# Designing a minibinder against Rod-determining factor A

How can a small protein grip a surface rich in long, positively charged side chains? The site on Rod-determining factor A, from *Haloferax volcanii*, combines helices bearing lysine and arginine with a glycine-rich loop. Any partner must compete with water for these polar groups.

Target sequence: MRDSGRSVSRRGGRGPKIERIANRYGLDGLGDDLVDAWLGDGRAQRSLRELEGDVNKRLIRAALDEAGAHVLDGEAENFYRLLTGDDVTAGSRTDARNTLRERGVDVEQLEADIISYQSVYNYLKRHRNVEREDDDDDETDATEAGLATIRKLRSRLRTVTIDVVDRLVKAERVFIGAYEVEVDIRVTCTDCDTRMTPTALLSSGHCDCERERDE

Starting binder: SEEERERALEILKRLVRFIAEREGEEATEEQIEYYAESGLHAAPGYDLIDALDIIAEELDLTPSTYVAGERFIEENQ

The two are predicted to dock like this:
């Protein structure tokens, strides 16, 4: 017997993330709720984006309840927006994290447990084997598809940046304490100099030029 | 096409195995297939980087392992 006889337990990849977080947060029936909401069985049919928000708000509420914090109406939704929102400043996000920590929440674990709508879809399709006919028609969602692409690229840039910084810190070429990376994109209209986030521009559909020309 | 799907799936199975080895984790063939299929299923047009993003979420990859996964895909496409 070459190991200690206890066999090193390898814990990676033990099941769908949805089931792992349901167990961690005591959310019995989460998977069944997602199936029912996805199909519209016994409740209003919900989109993947709505299910994503539903799950993550339940995670945040459960984390606050576990920590013994009193949870007011709307608090879980507000923390979800602050932790994940596209238009949230780095300062506001840091303040939200600190507030959660002060209330006893393990913020690093909570943020790692936040899931995407793609993980919800994988759970429904691959693990639960449920299908919905006309899955995710995006008839109105060219704007949302564009925002999703930008969000995806921001996430990749953040990840690559962390890898670069960490490697240079280990090589003693860069010196920094604990840090977080925030990727901000600004769109500037060269006609009117309005500066906007991609979310603000794509959601409203315009800059300020219309007002200037009307003068 | 079915040929593009099968090729992408093969690359993704090798990717998941590479990730497991890099992280010092054992992965059964069932786990390898599950994570590769999950990534592929959620990737429009079988885009391997989109699939990696899903695999990274499911497995909570470190940034270093994510970047290694990107390089693996580039070298094996």
């Amino acid at each position: 017997m070459r190991d200690s006889g206890r066999s090193v337990s390898r814990r990676g990849g033990r099941g769908p993330k949805i089931e792992r977080i349901a167990n961690r947060y005591g959310l019995d029936g989460l998977g069944d709720d997602l199936v029912d909401a996805w199909l519209g069985d016994g409740r209003a049919q919900r989109s993947l984006r709505e299910l994503e928000g539903d799950v993550n708000k339940r995670l945040i509420r459960a984390a606050l309840d576990e920590a013994g914090a009193h949870v007011l109406d709307g608090e879980a939704e507000n923390f979800y927006r602050l932790l994940t929102g596209d238009d949230v400043t780095a300062g506001s996000r840091t303040d939200a994290r600190n507030t959660l920590r002060e209330r006893g929440v393990d913020v690093e674990q909570l943020e790692a447990d936040i899931i995407s709508y793609q993980s919800v879809y994988n759970y429904l399709k691959r693990h639960r084997n449920v299908e919905r006919e006309d899955d995710d028609d995006d008839e109105t969602d060219a704007t949302e598809a564009g925002l999703a692409t930008i969000r995806k690229l921001r996430s990749r840039l953040r990840t690559v940046t962390i890898d670069v910084v960490d490697r240079l810190v280990k090589a003693e070429r860069v010196f920094i304490g604990a840090y977080e990376v925030e990727v901000d994109i600004r769109v500037t209209c060269t006609d009117c100099d309005t500066r906007m986030t991609p979310t603000a521009l794509l959601s409203s559909g315009h800059c300020d030029c219309e007002r200037e020309r009307d003068e | 096409s079915e040929e593009e799907r099968e090729r992408a799936l093969e690359i993704l199975k090798r990717l998941v195995r590479f990730i497991a080895e890099r992280e010092g984790e054992e992965a059964t063939e069932e786990q390898i297939e599950y994570y590769a299929e999950s990534g592929l299923h959620a990737a429009p047009g079988y885009d391997l980087i989109d699939a990696l993003d899903i695999i990274a979420e499911e497995l909570d990859l470190t940034p270093s392992t994510y970047v290694a996964g990107e390089r693996f895909i580039e070298e094996n496409q």

All structures and binding outcomes here are computed, not measured. Each variant is compared with the parent sequence, the best design so far, and only improvements are carried forward.

## 1. p.Arg17Lys, p.Ala27Leu, p.Asp50Pro, p.Ile54Gln

As a result of these changes, predicted affinity decreases. Proline at binder position 50 removes salt bridges to target Lys152 and Arg156 and may strain helix 3. That plausibly outweighs new contacts from binder Leu27 to target Gly13 and binder Gln54 to target Ser119, though no change is isolated. Binder position 17 stays off the interface.

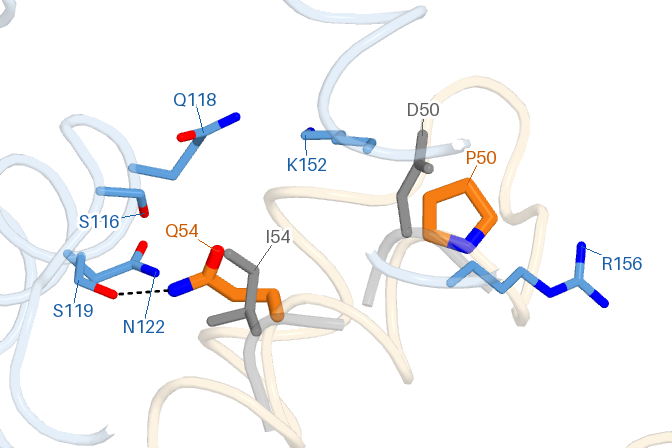
Binder changes p.Ile54Gln and p.Asp50Pro, with old side chains gray, new ones orange, and target residues, including Gln118, Lys152 and Arg156, blue. In every panel, a dashed line is a polar contact in that particular model; the text counts only contacts that most of the models share.

## 2. p.His41Asp

Introduced into the binder, p.His41Asp improves predicted affinity and is carried forward. In helix 2, histidine rests against target Tyr121, Lys125 and Arg126. Aspartate instead forms salt bridges with that lysine and arginine, suggesting that a complementary charge suits this patch.

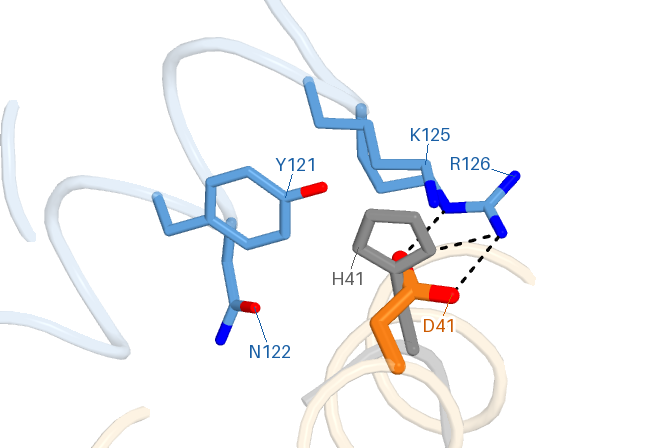
Binder p.His41Asp beside target Tyr121, Lys125 and Arg126.

## 3. p.Arg5Tyr, p.Tyr34Leu, p.Tyr35Thr, p.Asp50Glu

If the binder is given these changes, it is expected to bind far worse. In the parent sequence, Arg5 lies near target Arg126, Tyr34 touches target Pro16 and Arg126, Tyr35 bonds to target Gly15, and Asp50 pairs with target Lys152 and Arg156. The variant cannot be placed reliably, so the cause is unresolved.

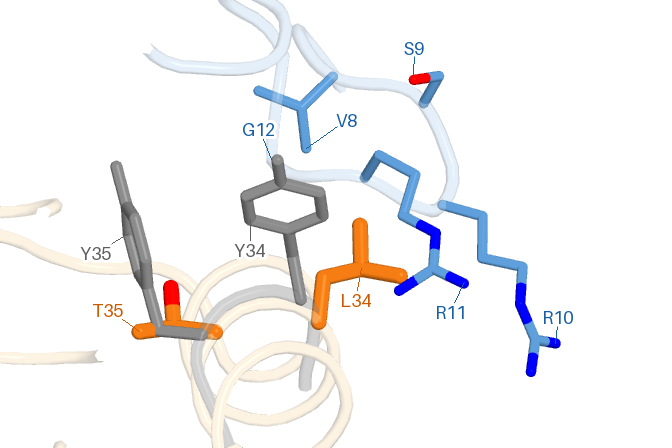
Binder p.Tyr34Leu and p.Tyr35Thr with target Val8 to Gly12, the old binder overlaid on the new pose.

## 4. p.Glu58Tyr

The p.Glu58Tyr variant seems, in prediction, to bind far less strongly than the parent sequence. Binder Glu58, in helix 3, hydrogen-bonds to target Ser119 and the Lys17 backbone, while its own backbone bonds to target Arg20. A bulky ring may not fit this polar network, although the new complex is too uncertain to confirm that.

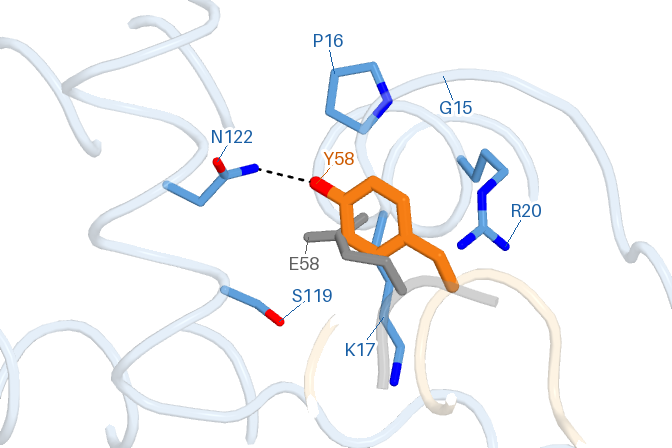
Binder p.Glu58Tyr with target Lys17, Arg20 and Ser119.

## 5. p.Asp41Tyr

If p.Asp41Tyr were made, binding would be expected to stay about the same. The binder trades salt bridges to target Lys125 and Arg126 for a hydrogen bond to Tyr121 and packing against Tyr121 and Lys125. The patch apparently accepts either chemistry. The parent sequence keeps Asp41.

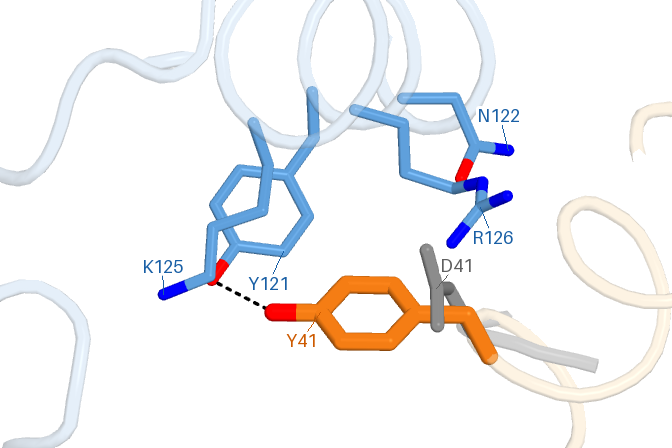
Binder p.Asp41Tyr near target Tyr121, Lys125 and Arg126.

## 6. p.Tyr35Asn

As a result of p.Tyr35Asn, computed affinity increases, and the change joins the parent sequence. This helix 2 position loses its hydrogen bond to the target Gly15 backbone, and asparagine finds no lasting partner. Binder Glu58 gains packing against target Lys17, but the contacts do not clearly explain the improvement.

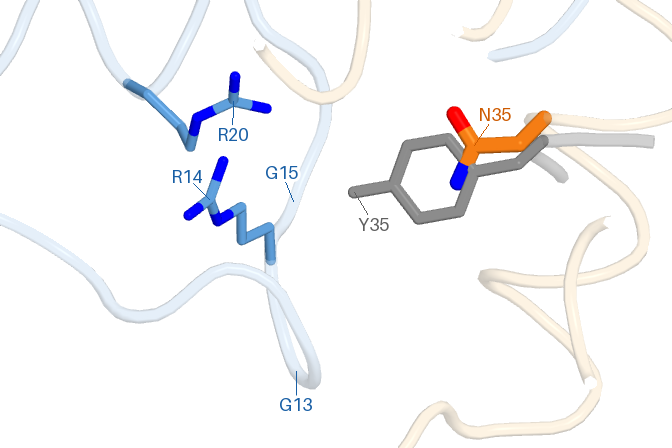
Binder p.Tyr35Asn beside target Gly13, Arg14 and Gly15.

## 7. p.Leu61Asp

Introduced into the binder, p.Leu61Asp severely compromises predicted affinity. Neither residue at this loop position steadily touches the target, yet binder Asp50 loses its salt bridge to target Lys152. Leucine may support the binder's own fold in a way that a charged group cannot.

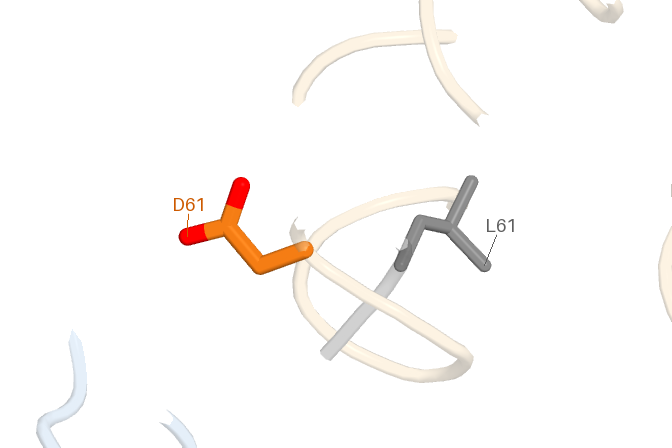
Binder p.Leu61Asp, with the old binder overlaid on the new pose and no target residue near enough to draw.

## 8. p.Thr62Ser

If the binder is given p.Thr62Ser, it is predicted to bind worse. The change removes a methyl group from the loop before helix 4, where neither residue holds the target. Contacts shift elsewhere, with binder Glu58 no longer resting on target Lys17, but they offer no clear explanation.

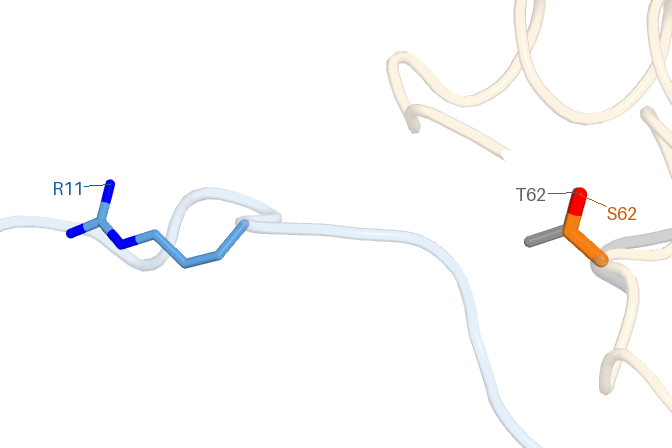
Binder p.Thr62Ser with target Arg11.

## 9. p.Glu25Ile, p.Gln31Asp, p.Asn35Tyr, p.Asp50Pro

As modelled, this variant seems to bind slightly less strongly than the parent sequence. Binder position 25 switches from target Arg11 to Arg14, while binder Asp31 and Tyr35 hydrogen-bond to the target loop's backbone. Binder Pro50 again forfeits the salt bridge to target Lys152, a cost the loop contacts may partly offset.

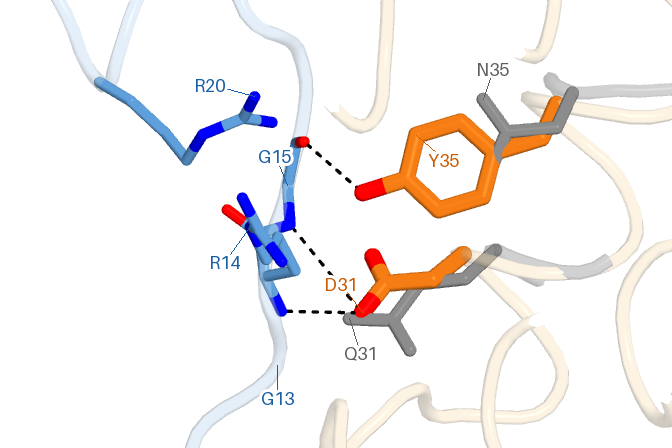
Binder p.Gln31Asp and p.Asn35Tyr beside target Gly13, Arg14 and Gly15.

## 10. p.Ala27Leu, p.Gln31Asp, p.Asn35Tyr, p.Asp41His

If these changes were made, binding would be expected to weaken. Binder Leu27 only grazes the target loop, binder Asp31 keeps target Gly13 but loses Arg14, and binder Tyr35 bonds to target Gly15. Binder His41 replaces the salt bridge to target Arg126 with packing against Tyr121 and Lys125. These effects cannot be separated.

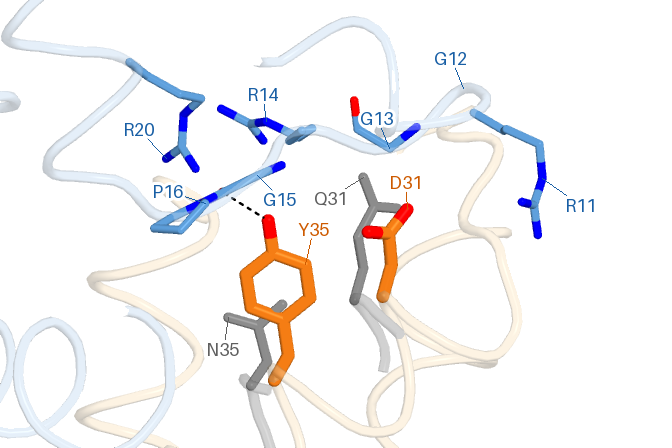
Binder p.Gln31Asp and p.Asn35Tyr along target Arg11 to Pro16.

## 11. p.Arg5Tyr, p.Ile54Thr, p.Leu61Trp, p.Tyr66Glu

As a result of these changes, predicted affinity falls sharply. No trustworthy arrangement of the complex emerges. In the parent sequence, Ile54 lies against target Gln118, and Tyr66, in helix 4, against target Arg156 and Thr159. Losing that packing could matter, as could crowding the binder's loop with tryptophan.

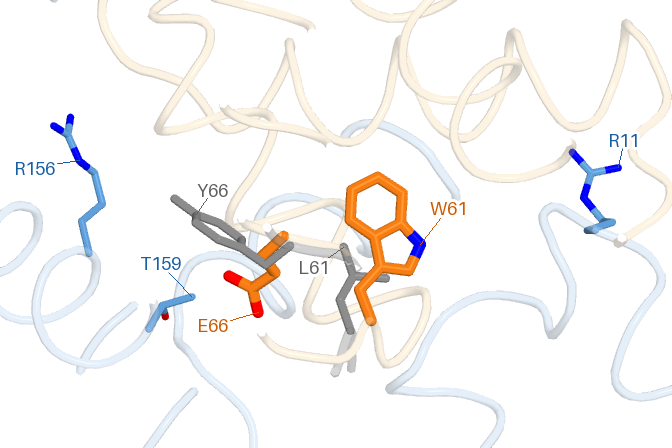
Binder p.Tyr66Glu and p.Leu61Trp with target Arg11, Arg156 and Thr159.

## 12. p.Glu25Ile, p.Tyr34Asp, p.Ile55Leu, p.Asp60Tyr

Introduced together, these changes compromise modelled affinity. The binder shifts, and its position 34 leaves target Pro16, Arg126 and His127 for Arg10 and Arg11. Binder Tyr60 hydrogen-bonds to target Asp113 but gives up salt bridges to Lys17 and Arg20. Binder Ile25 and Leu55 make no lasting contact. Lost ring packing and charge pairing may both contribute.

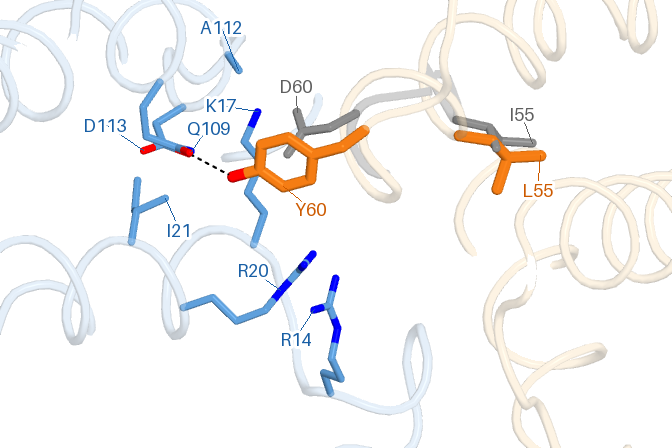
Binder p.Asp60Tyr and p.Ile55Leu with target Lys17, Arg20 and Asp113.

## 13. p.Ile54Met

If the binder is given p.Ile54Met, it is expected to bind much as before. Methionine preserves this helix 3 contact with target Gln118 and also reaches Ser119, suggesting room for another nonpolar side chain of similar size. The parent sequence keeps Ile54.

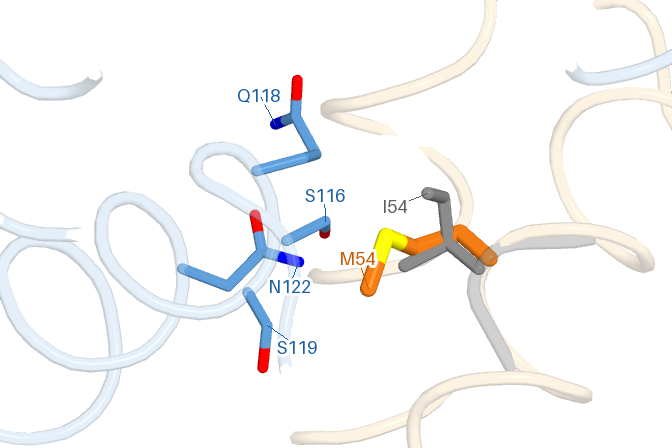
Binder p.Ile54Met beside target Gln118 and Ser119.

## 14. p.Glu23Met

The p.Glu23Met variant seems, in prediction, to bind about as strongly as the parent sequence and is not kept. Glutamate in binder helix 1 only brushes target Arg11. Methionine bonds to it through the binder backbone and leans on target Arg14. Extra contacts with this probably flexible segment may be worth little.

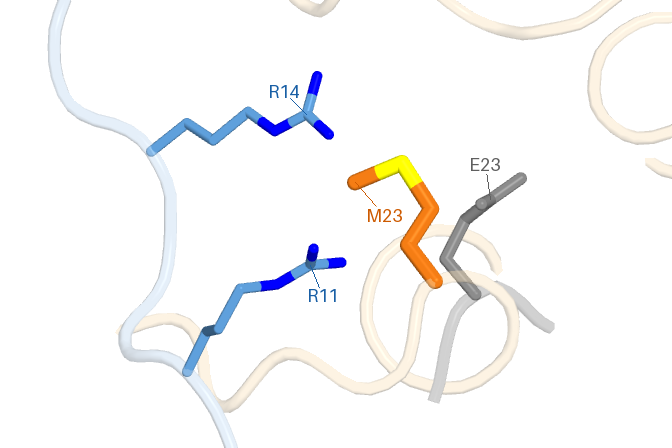
Binder p.Glu23Met near target Arg11 and Arg14.

## 15. p.Tyr34Asp, p.Asp41Phe, p.Ile54Asp, p.Thr62Ser

If these changes were made, predicted binding would be greatly compromised. Binder Asp34 pairs with target Arg126 and binder Asp54 with target Lys152, but both abandon their earlier packing. Binder Phe41 swaps a salt bridge for packing, and binder Ser62 is already unfavorable alone. New charge pairs apparently cannot repay the combined losses.

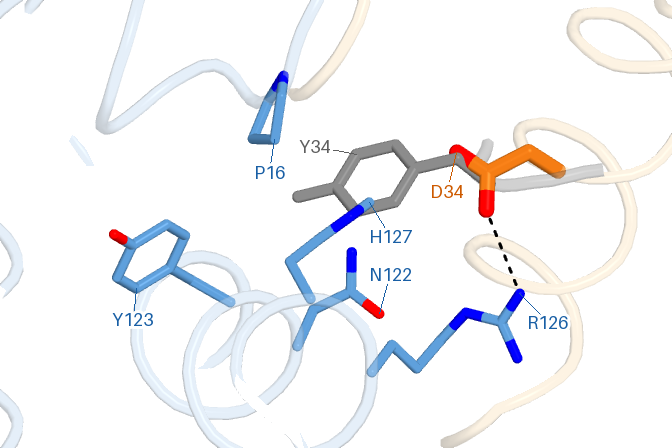
Binder p.Tyr34Asp with target Pro16, Arg126 and His127.

## 16. p.Gln31Asp, p.Asn35Tyr, p.Asp41His, p.Glu70Met

As a result of these changes, predicted affinity increases, and all are carried forward. Binder Asp31 and Tyr35 bond to the target backbone at Arg14 and Gly15, respectively. Binder His41 touches target Tyr121 instead of bridging to Arg126, and binder Met70, in helix 4, merely skims target Val160.

Variant 10 differs only in having Leu27 and Glu70, so the advantage presumably comes from keeping Ala27, adding Met70, or both. Their faint contacts do not settle which.

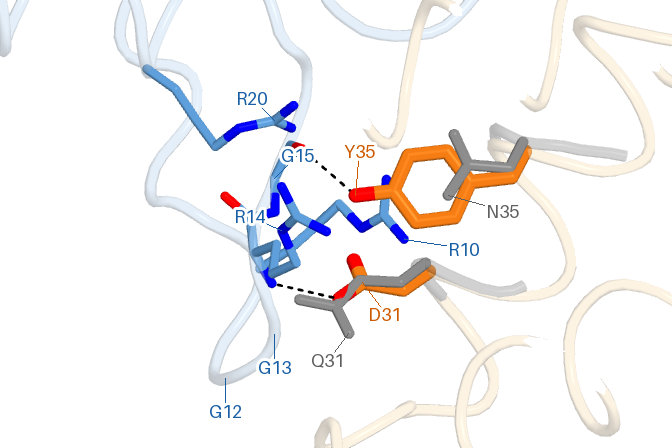
Binder p.Gln31Asp and p.Asn35Tyr near target Gly13, Arg14 and Gly15.

## 17. p.Pro63Ser

Introduced into the binder, p.Pro63Ser roughly conserves predicted affinity and is not kept. At the start of helix 4, serine sits against target Thr159, Ile162 and Asp163 as proline does, so the ring appears dispensable.

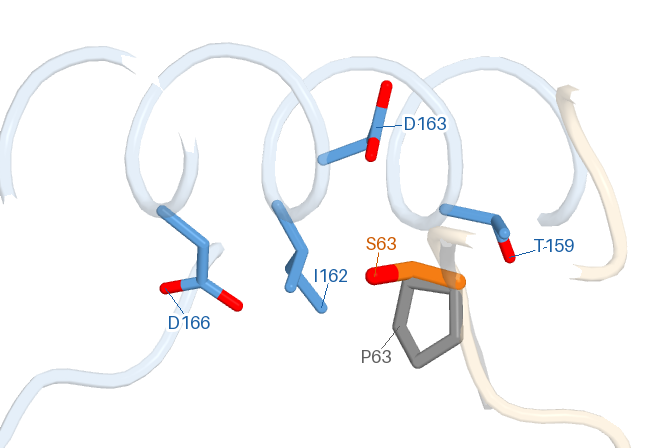
Binder p.Pro63Ser beside target Thr159, Ile162 and Asp163.

## What this target wants

The best design overall is variant 16: SEEERERALEILKRLVRFIAEREGEEATEEDIEYYAESGLHAAPGYDLIDALDIIAEELDLTPSTYVAGMRFIEENQ

It is predicted to bind far better than the starting binder, with a confidently modelled interface. Because binder positions 35 and 41 return to their original residues, the only net changes are p.Gln31Asp and p.Glu70Met, neither tested alone.

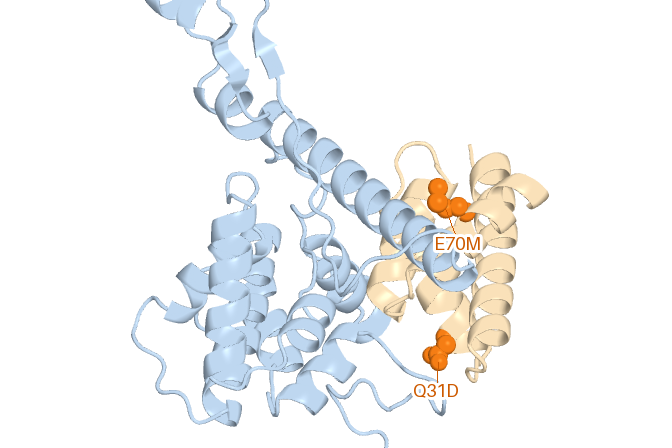
The final complex, with the target pale blue, the binder pale orange, and the side chains from p.Gln31Asp and p.Glu70Met as orange spheres.

The predictions favor acidic binder residues facing the target's basic ones: Glu37 opposite Arg126, Asp50 opposite Lys152 and Arg156, Asp53 opposite Arg156, and Asp60 opposite Lys17 and Arg20. Binder Glu57 and Glu58 supply hydrogen bonds around target Lys17, Ser116 and Ser119, while binder Asp31 and Tyr35 engage the glycine-rich loop.

They also favor keeping packed surfaces, with aromatic rings at binder positions 34 and 66, though that evidence comes from combined changes, and isoleucine or methionine at 54. Binder position 41 accepts histidine, aspartate or tyrosine depending on context, and 63 accepts proline or serine.

The predictions disfavor binder Tyr58 and, less certainly, Pro50, Asp34 and Asp54. They also favor leaving binder Leu61 and Thr62 alone, even though neither steadily touches the target.